Side-chain changes in a minibinder against an S4 domain protein

The target was an RNA-binding S4 domain-containing protein from Verrucomicrobiota.

Target sequence: MDGIRIDRWLWATRFYKTRSLATDACKRKLIRINNTPLKPSREIKVGEVIEIKRGPLKRTIKMTALLMKRVSATKAQECYEDLTPPDEYESAKREAKRPRPRPVGSSSKGRPSKKQRRDLEEFLFNEGSNS

Starting binder sequence: SERLLRRLPLLTIDQLHPVLAEAFDRMMARFRRENPGASEDEIAREEDRFDRFAGYMLREHYRAHQ

Every structure and binding outcome here was computed rather than measured.

The first design combined R7L, in the binder's first helix, with E22R, in its second. Arg7 had formed a salt bridge with target Asp119, while Glu22 had only grazed target Arg117. With both changes, we saw much tighter predicted binding. Leu7 packed against target Asp119, Leu120 and Phe123, and Arg22 hydrogen-bonded to the backbone of target Leu124. The binder shifted, bringing its Leu10 and Leu11 onto the same target helix. A broader hydrophobic patch probably helped, though neither change was tested alone. This design became the baseline.

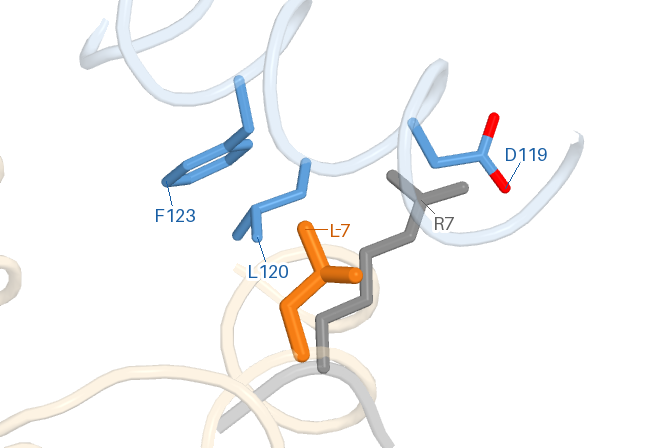
R7L beside target Asp119, Leu120 and Phe123, with the old side chain gray, the new one orange and target residues blue. Dashes in these pictures mark polar contacts in a single prediction; the text goes by what most predictions agree on, which may be fewer bonds.

L58F altered a third-helix leucine that rested on target Ser20 and Asp24. The change was predicted to be highly detrimental to binding. No reliable pose emerged, perhaps because the rigid ring needed more room than this site offered.

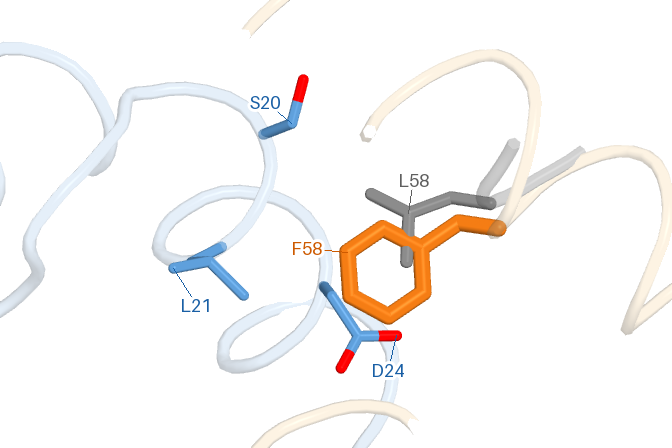
L58F with target Ser20, Leu21 and Asp24.

R3L and L4Y changed two first-helix residues that lay against target Phe123, with Arg3 also forming a salt bridge to target Glu122. The outcome was a strongly destabilized model of the complex. The binder sat differently, and neither new residue kept a lasting contact. Either the lost charge or the added bulk could have been responsible.

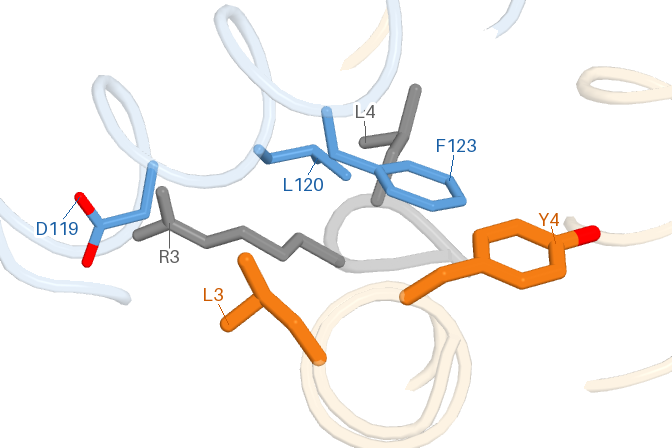
R3L and L4Y with target Asp119, Leu120 and Phe123, the old binder overlaid on the new pose.

Q15V and A21I came together in the second helix, where Gln15 had touched target Leu124 and Ala21 target Lys17. The binder's predicted hold loosened sharply, and it could not be placed with confidence. Both replacements branch at the beta carbon, which helices tend to tolerate poorly, so local strain was one possible cause.

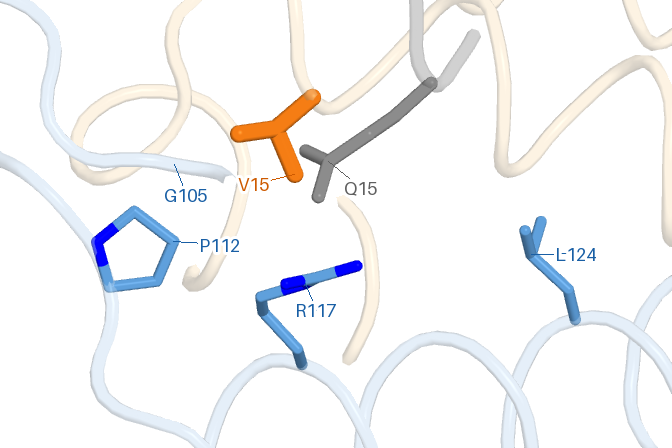
Q15V with target Gly105, Pro112, Arg117 and Leu124.

The next design paired R3M with Q15E, replacing the arginine beside target Glu122 and Phe123 and the glutamine on target Leu124. Applied to the baseline, the pair disfavored predicted binding. In a shifted pose, Met3 had no stable partner, Glu15 only brushed target Arg111 and Pro112, and binder Leu11 and Val19 left target Leu124. A carboxylate may have suited that nonpolar neighborhood poorly.

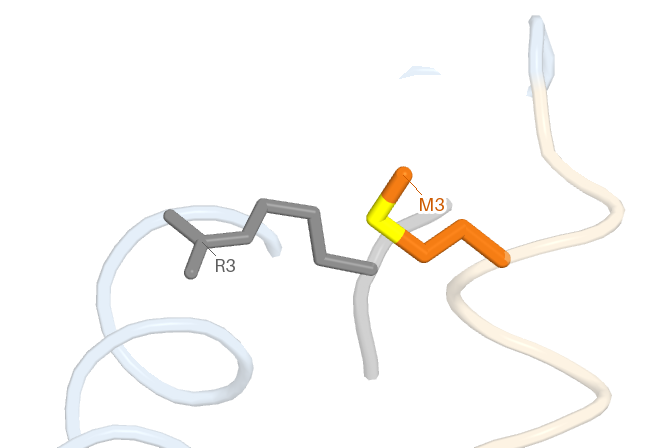
R3M, with the old binder overlaid on the new pose and no target residue near enough to draw.

L10Y changed a first-helix leucine that touched target Gln116. Introducing it gave tighter binding in the prediction. Tyr10 kept that contact and also reached target Ser107, Arg111, Pro112 and Leu120, while binder Arg3 and Leu7 gained packing nearby. The larger ring appeared to fill the space between a target loop and the adjoining helix. L10Y was carried into the baseline.

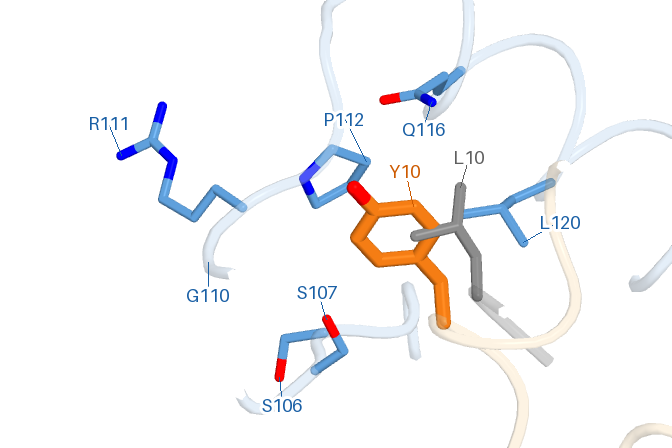
L10Y among target Ser107, Arg111, Pro112, Gln116 and Leu120.

L4R and R22L replaced the leucine on target Phe123 and the arginine that hydrogen-bonded to the backbone of target Phe123 and Leu124. Together they were predicted to be very harmful to binding. The pose shifted, and although Arg4 still touched target Phe123 and bonded to its backbone and that of Asn126, Leu22 made no lasting contact. Leucine's side chain cannot donate hydrogen bonds, and the new ones at position 4 apparently did not compensate.

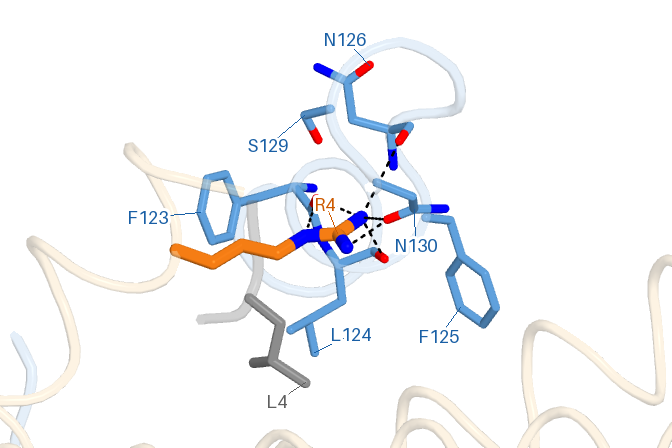
L4R near target Phe123, Leu124 and Asn126.

D25V replaced a second-helix aspartate that lay against target Lys17 in a salt bridge. The result was a far less stable predicted complex, with no dependable pose. Because this change came alone, it suggested that the charge pair mattered, although valine's weak preference for helices may also have contributed.

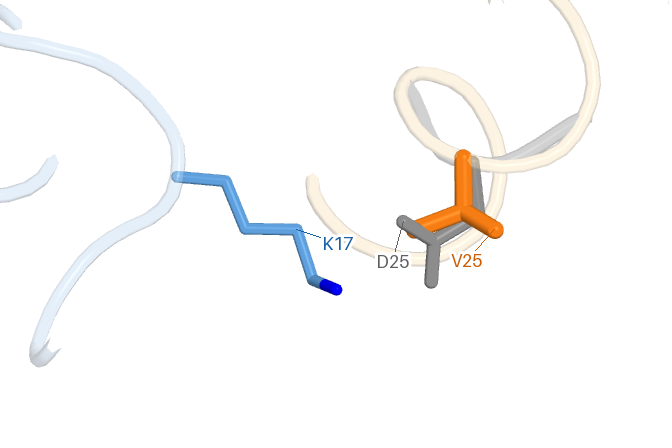
D25V beside target Lys17, with the variant overlaid on the earlier pose.

A54L enlarged a third-helix alanine that scarcely reached target Thr18 and Ser20. With it, the modelled hold on the target weakened greatly. The binder adopted another orientation, with Leu54 against target Leu120. The original fit probably left room for only a small side chain, so a residue with little contact was not necessarily free to grow.

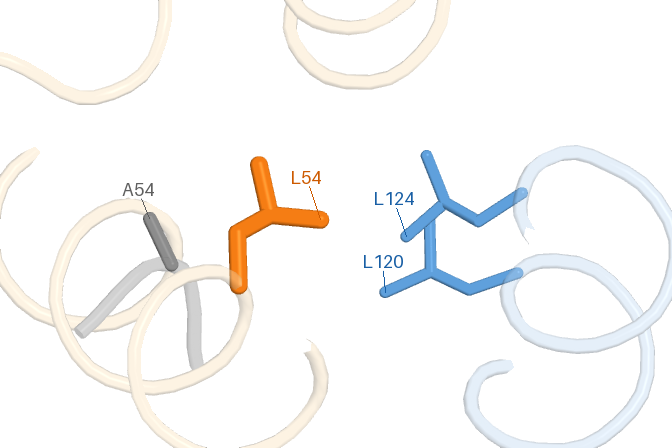
A54L with target Leu120 and Leu124, the old binder overlaid on the new pose.

D51A trimmed a third-helix aspartate that hydrogen-bonded to target Thr18 and Ser20 and to the backbone of Arg19 and Ser20, and also paired with Arg19's charge. On this baseline, the change heavily disfavored computed binding. Ala51 retained only a bond from its own backbone to target Ser20, and contacts elsewhere rearranged. The carboxylate had probably capped the start of the target helix, where exposed backbone NH groups attract negative charge.

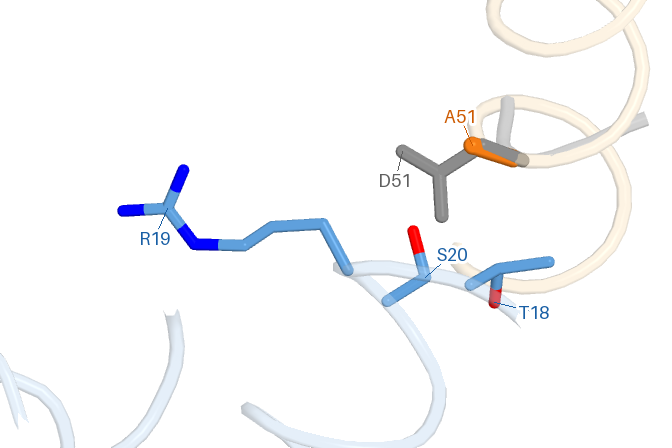
D51A with target Thr18, Arg19 and Ser20.

R3V and L11V were made together. Arg3 had salt bridges to target Asp119 and Glu122, and Leu11, in the loop after the first helix, lay on target Leu120 and Leu124. We saw much looser predicted binding. The binder moved, leaving Val3 on target Lys93 and Val11 just within reach of target Leu57 and Arg59. The valines may have been too short for the original partners.

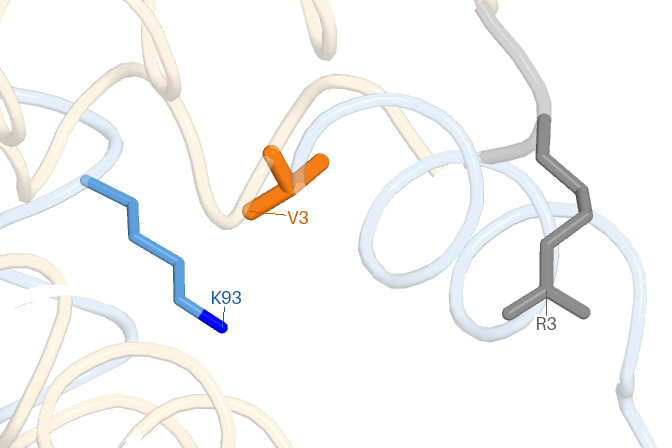
R3V beside target Lys93, with the old binder overlaid on the new pose.

D14E and R26Y altered the second helix, where Asp14 formed a salt bridge with target Arg28 and Arg26 a hydrogen bond with target Asn126. The combination was predicted to be severely detrimental. It gave no trustworthy pose, so there were no new contacts to explain the loss.

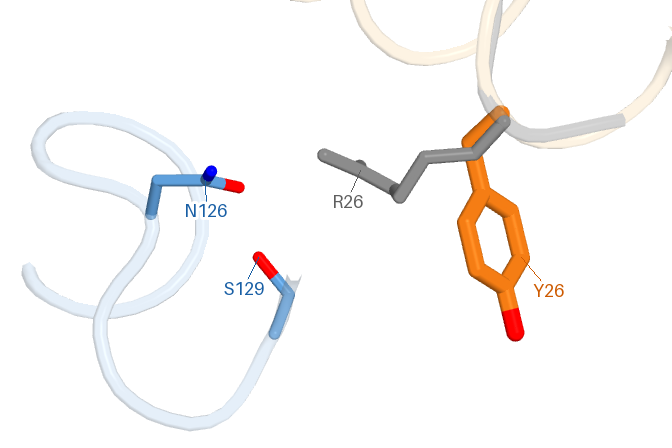
R26Y with target Asn126 and Ser129, the variant overlaid on the earlier pose.

D14E was then paired with A21D, changing the partner of target Arg28 and the alanine on target Lys17. This left the predicted stability of the complex about the same, and the baseline stayed. Glu14 preserved the salt bridge, and Asp21 formed one with target Arg54, while binder Asp48 and Asp51 lost theirs to target Arg19. Gains and losses may have cancelled. Tolerance of Glu14 here pointed to R26Y as the likelier problem in the previous design.

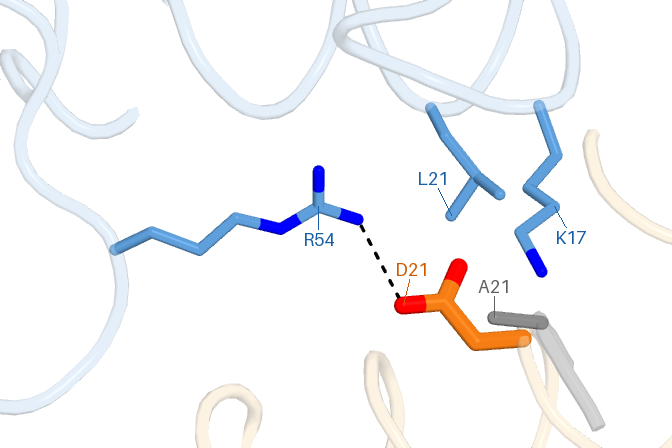
A21D with target Lys17, Leu21 and Arg54.

R22A and F24D removed the arginine bonded to the backbone of target Phe123 and Leu124 and the second-helix ring covering target Lys17 and Thr18. The binder's expected hold loosened. Ala22 had no consistent contact, and Asp24 touched only target Lys17. Lost hydrogen bonds and lost aromatic packing were both plausible causes.

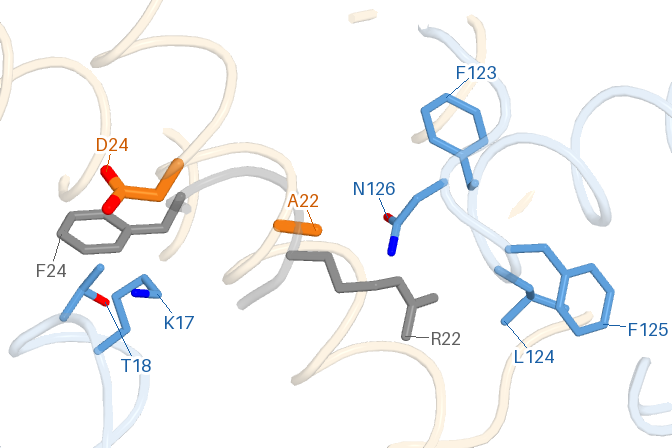
F24D and R22A with target Lys17, Thr18, Phe123 and Leu124.

P9V and L58D changed a first-helix proline that skimmed target Ser107 and the leucine seated on target Ser20, Leu21 and Asp24. Applied to the baseline, they strongly disfavored binding in the prediction, and no convincing pose was found. Asp58 would have put negative charge near target Asp24 while removing nonpolar packing, though losing the proline could also have mattered.

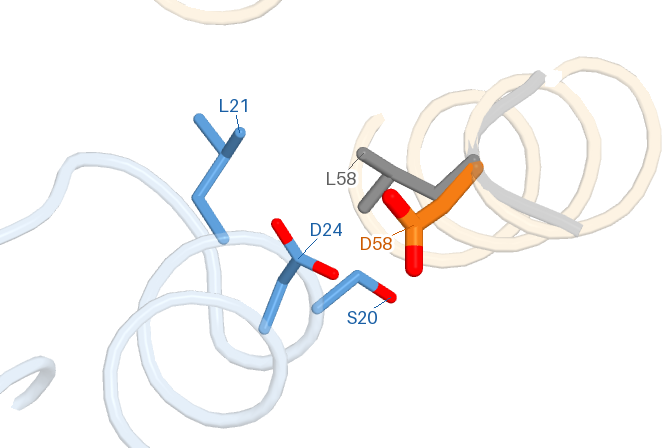
L58D with target Ser20, Leu21 and Asp24, the variant overlaid on the earlier pose.

A23M and Y62R came next. Ala23, in the second helix, had no regular partner, while Tyr62, in the third, packed against and hydrogen-bonded to target Asp24. Introducing the pair gave tighter predicted binding. Arg62 formed a salt bridge with target Asp24 and lay along target Lys27 and Arg28 despite their like charges. Binder Leu58 and His61 gained hydrogen bonds to target Arg28, while binder Asp14 and Asp48 lost their salt bridges. Met23 made no stable contact, but an indirect contribution could not be excluded. Both changes entered the baseline.

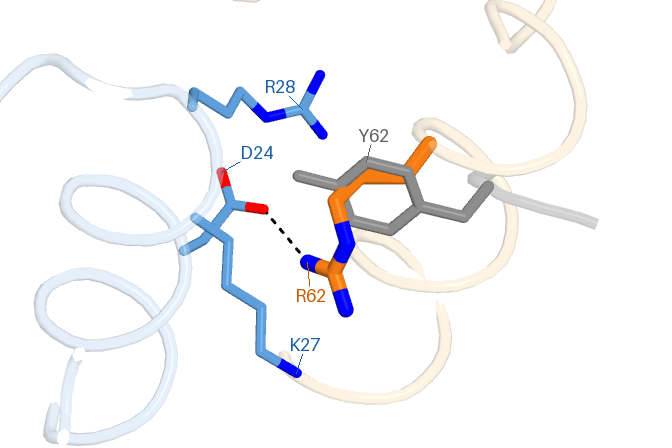
Y62R with target Asp24, Lys27 and Arg28.

L7F and D14P replaced the leucine nestled among target Gln116, Asp119, Leu120 and Phe123 and an aspartate that now only grazed target Gly55. They were predicted to be very damaging to binding. The binder relocated, with Phe7 on target Leu57, Tyr89 and Ala92, and Pro14 by target Ala73 and Gln77. The ring may have crowded the old site, or proline may have distorted the second helix.

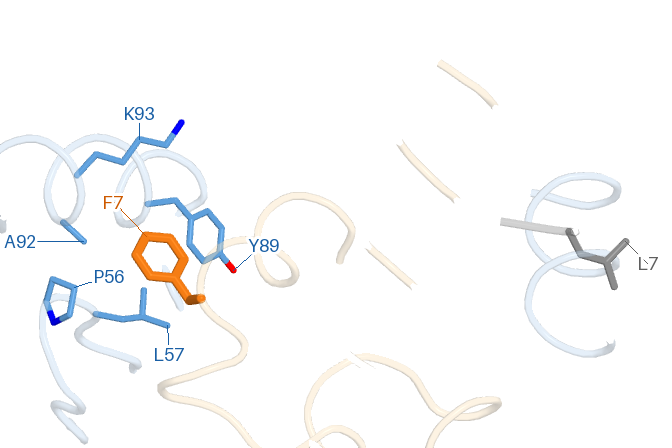
L7F with target Leu57, Tyr89 and Ala92, the old binder overlaid on the new pose.

H17L and L58Y faced the same target helix. Binder His17 had touched target Leu21 and Ala25 and hydrogen-bonded to Asp24, while Leu58 lay on target Ser20, Leu21 and Asp24. The outcome was a greatly destabilized computed complex. As the pose shifted, Leu17 kept only target Leu21, Tyr58 had no firm contact, and binder Leu20, Phe24 and Asp25 lost packing. As with L58F, a ring seemed to fit poorly, though the missing histidine bond may have added to the cost.

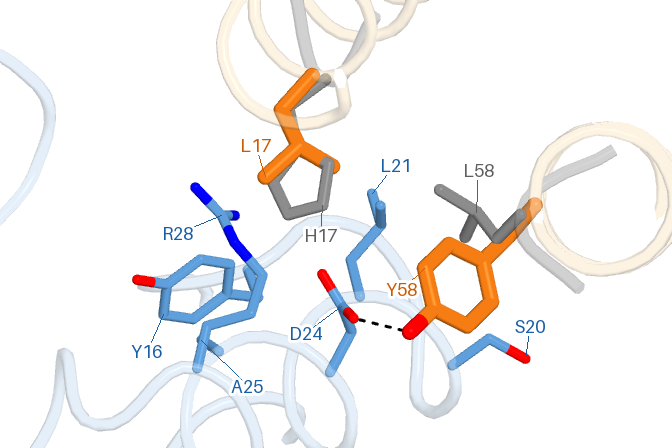
L58Y and H17L with target Ser20, Leu21, Asp24, Ala25 and Arg28.

R3N and H65T changed the arginine paired with target Asp119 and Glu122 and a third-helix histidine touching target Gly105 and Ser106. The predicted hold was essentially unchanged, and neither change was kept. Asn3 stayed on target Phe123, Thr65 made only faint contact, and binder Arg26 gained a salt bridge with target Glu127 that may have offset those lost. Unlike the earlier replacements at position 3, asparagine preserved the Phe123 contact, hinting that it mattered more than charge, although each came with a second change.

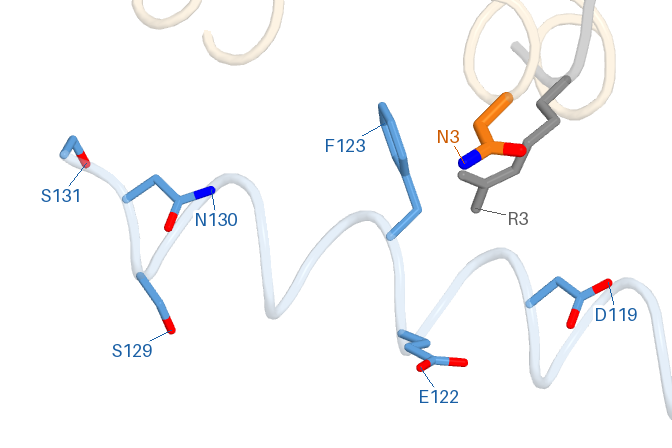
R3N with target Asp119, Glu122 and Phe123.

The best design overall carried R7L, L10Y, E22R, A23M and Y62R. It was predicted to bind far better than the start, with a confidently modelled interface.

Final binder sequence: SERLLRLLPYLTIDQLHPVLARMFDRMMARFRRENPGASEDEIAREEDRFDRFAGYMLREHRRAHQ

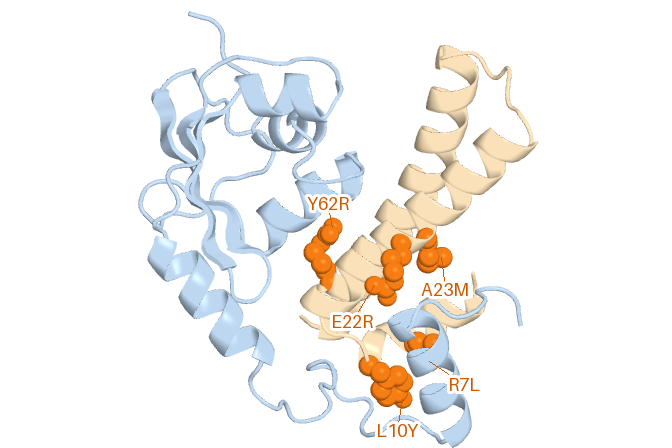
The final complex, with the target pale blue, the binder pale orange and side chains that differ from the start as orange spheres.

The predictions favored a binder that gripped two target patches. Around target Leu120, Phe123 and Leu124, they favored leucines at binder positions 7 and 11, a tyrosine at 10 reaching toward target Pro112, and an arginine at 22 donating hydrogen bonds to the target backbone. Along target Lys17 to Arg28, they favored aspartates at binder positions 25 and 51, a small residue at 54 and leucine at 58, each supported by a single change. Paired changes gave less direct support for binder His17, Phe24, Arg26 and Arg62, as they did for positions 7, 11 and 22.

The predictions argued against removing either of those aspartates, adding bulk at 54, or placing a ring or negative charge at 58. Designs that put a nonpolar residue at binder position 3 or 22 also fared worse, although always alongside another change.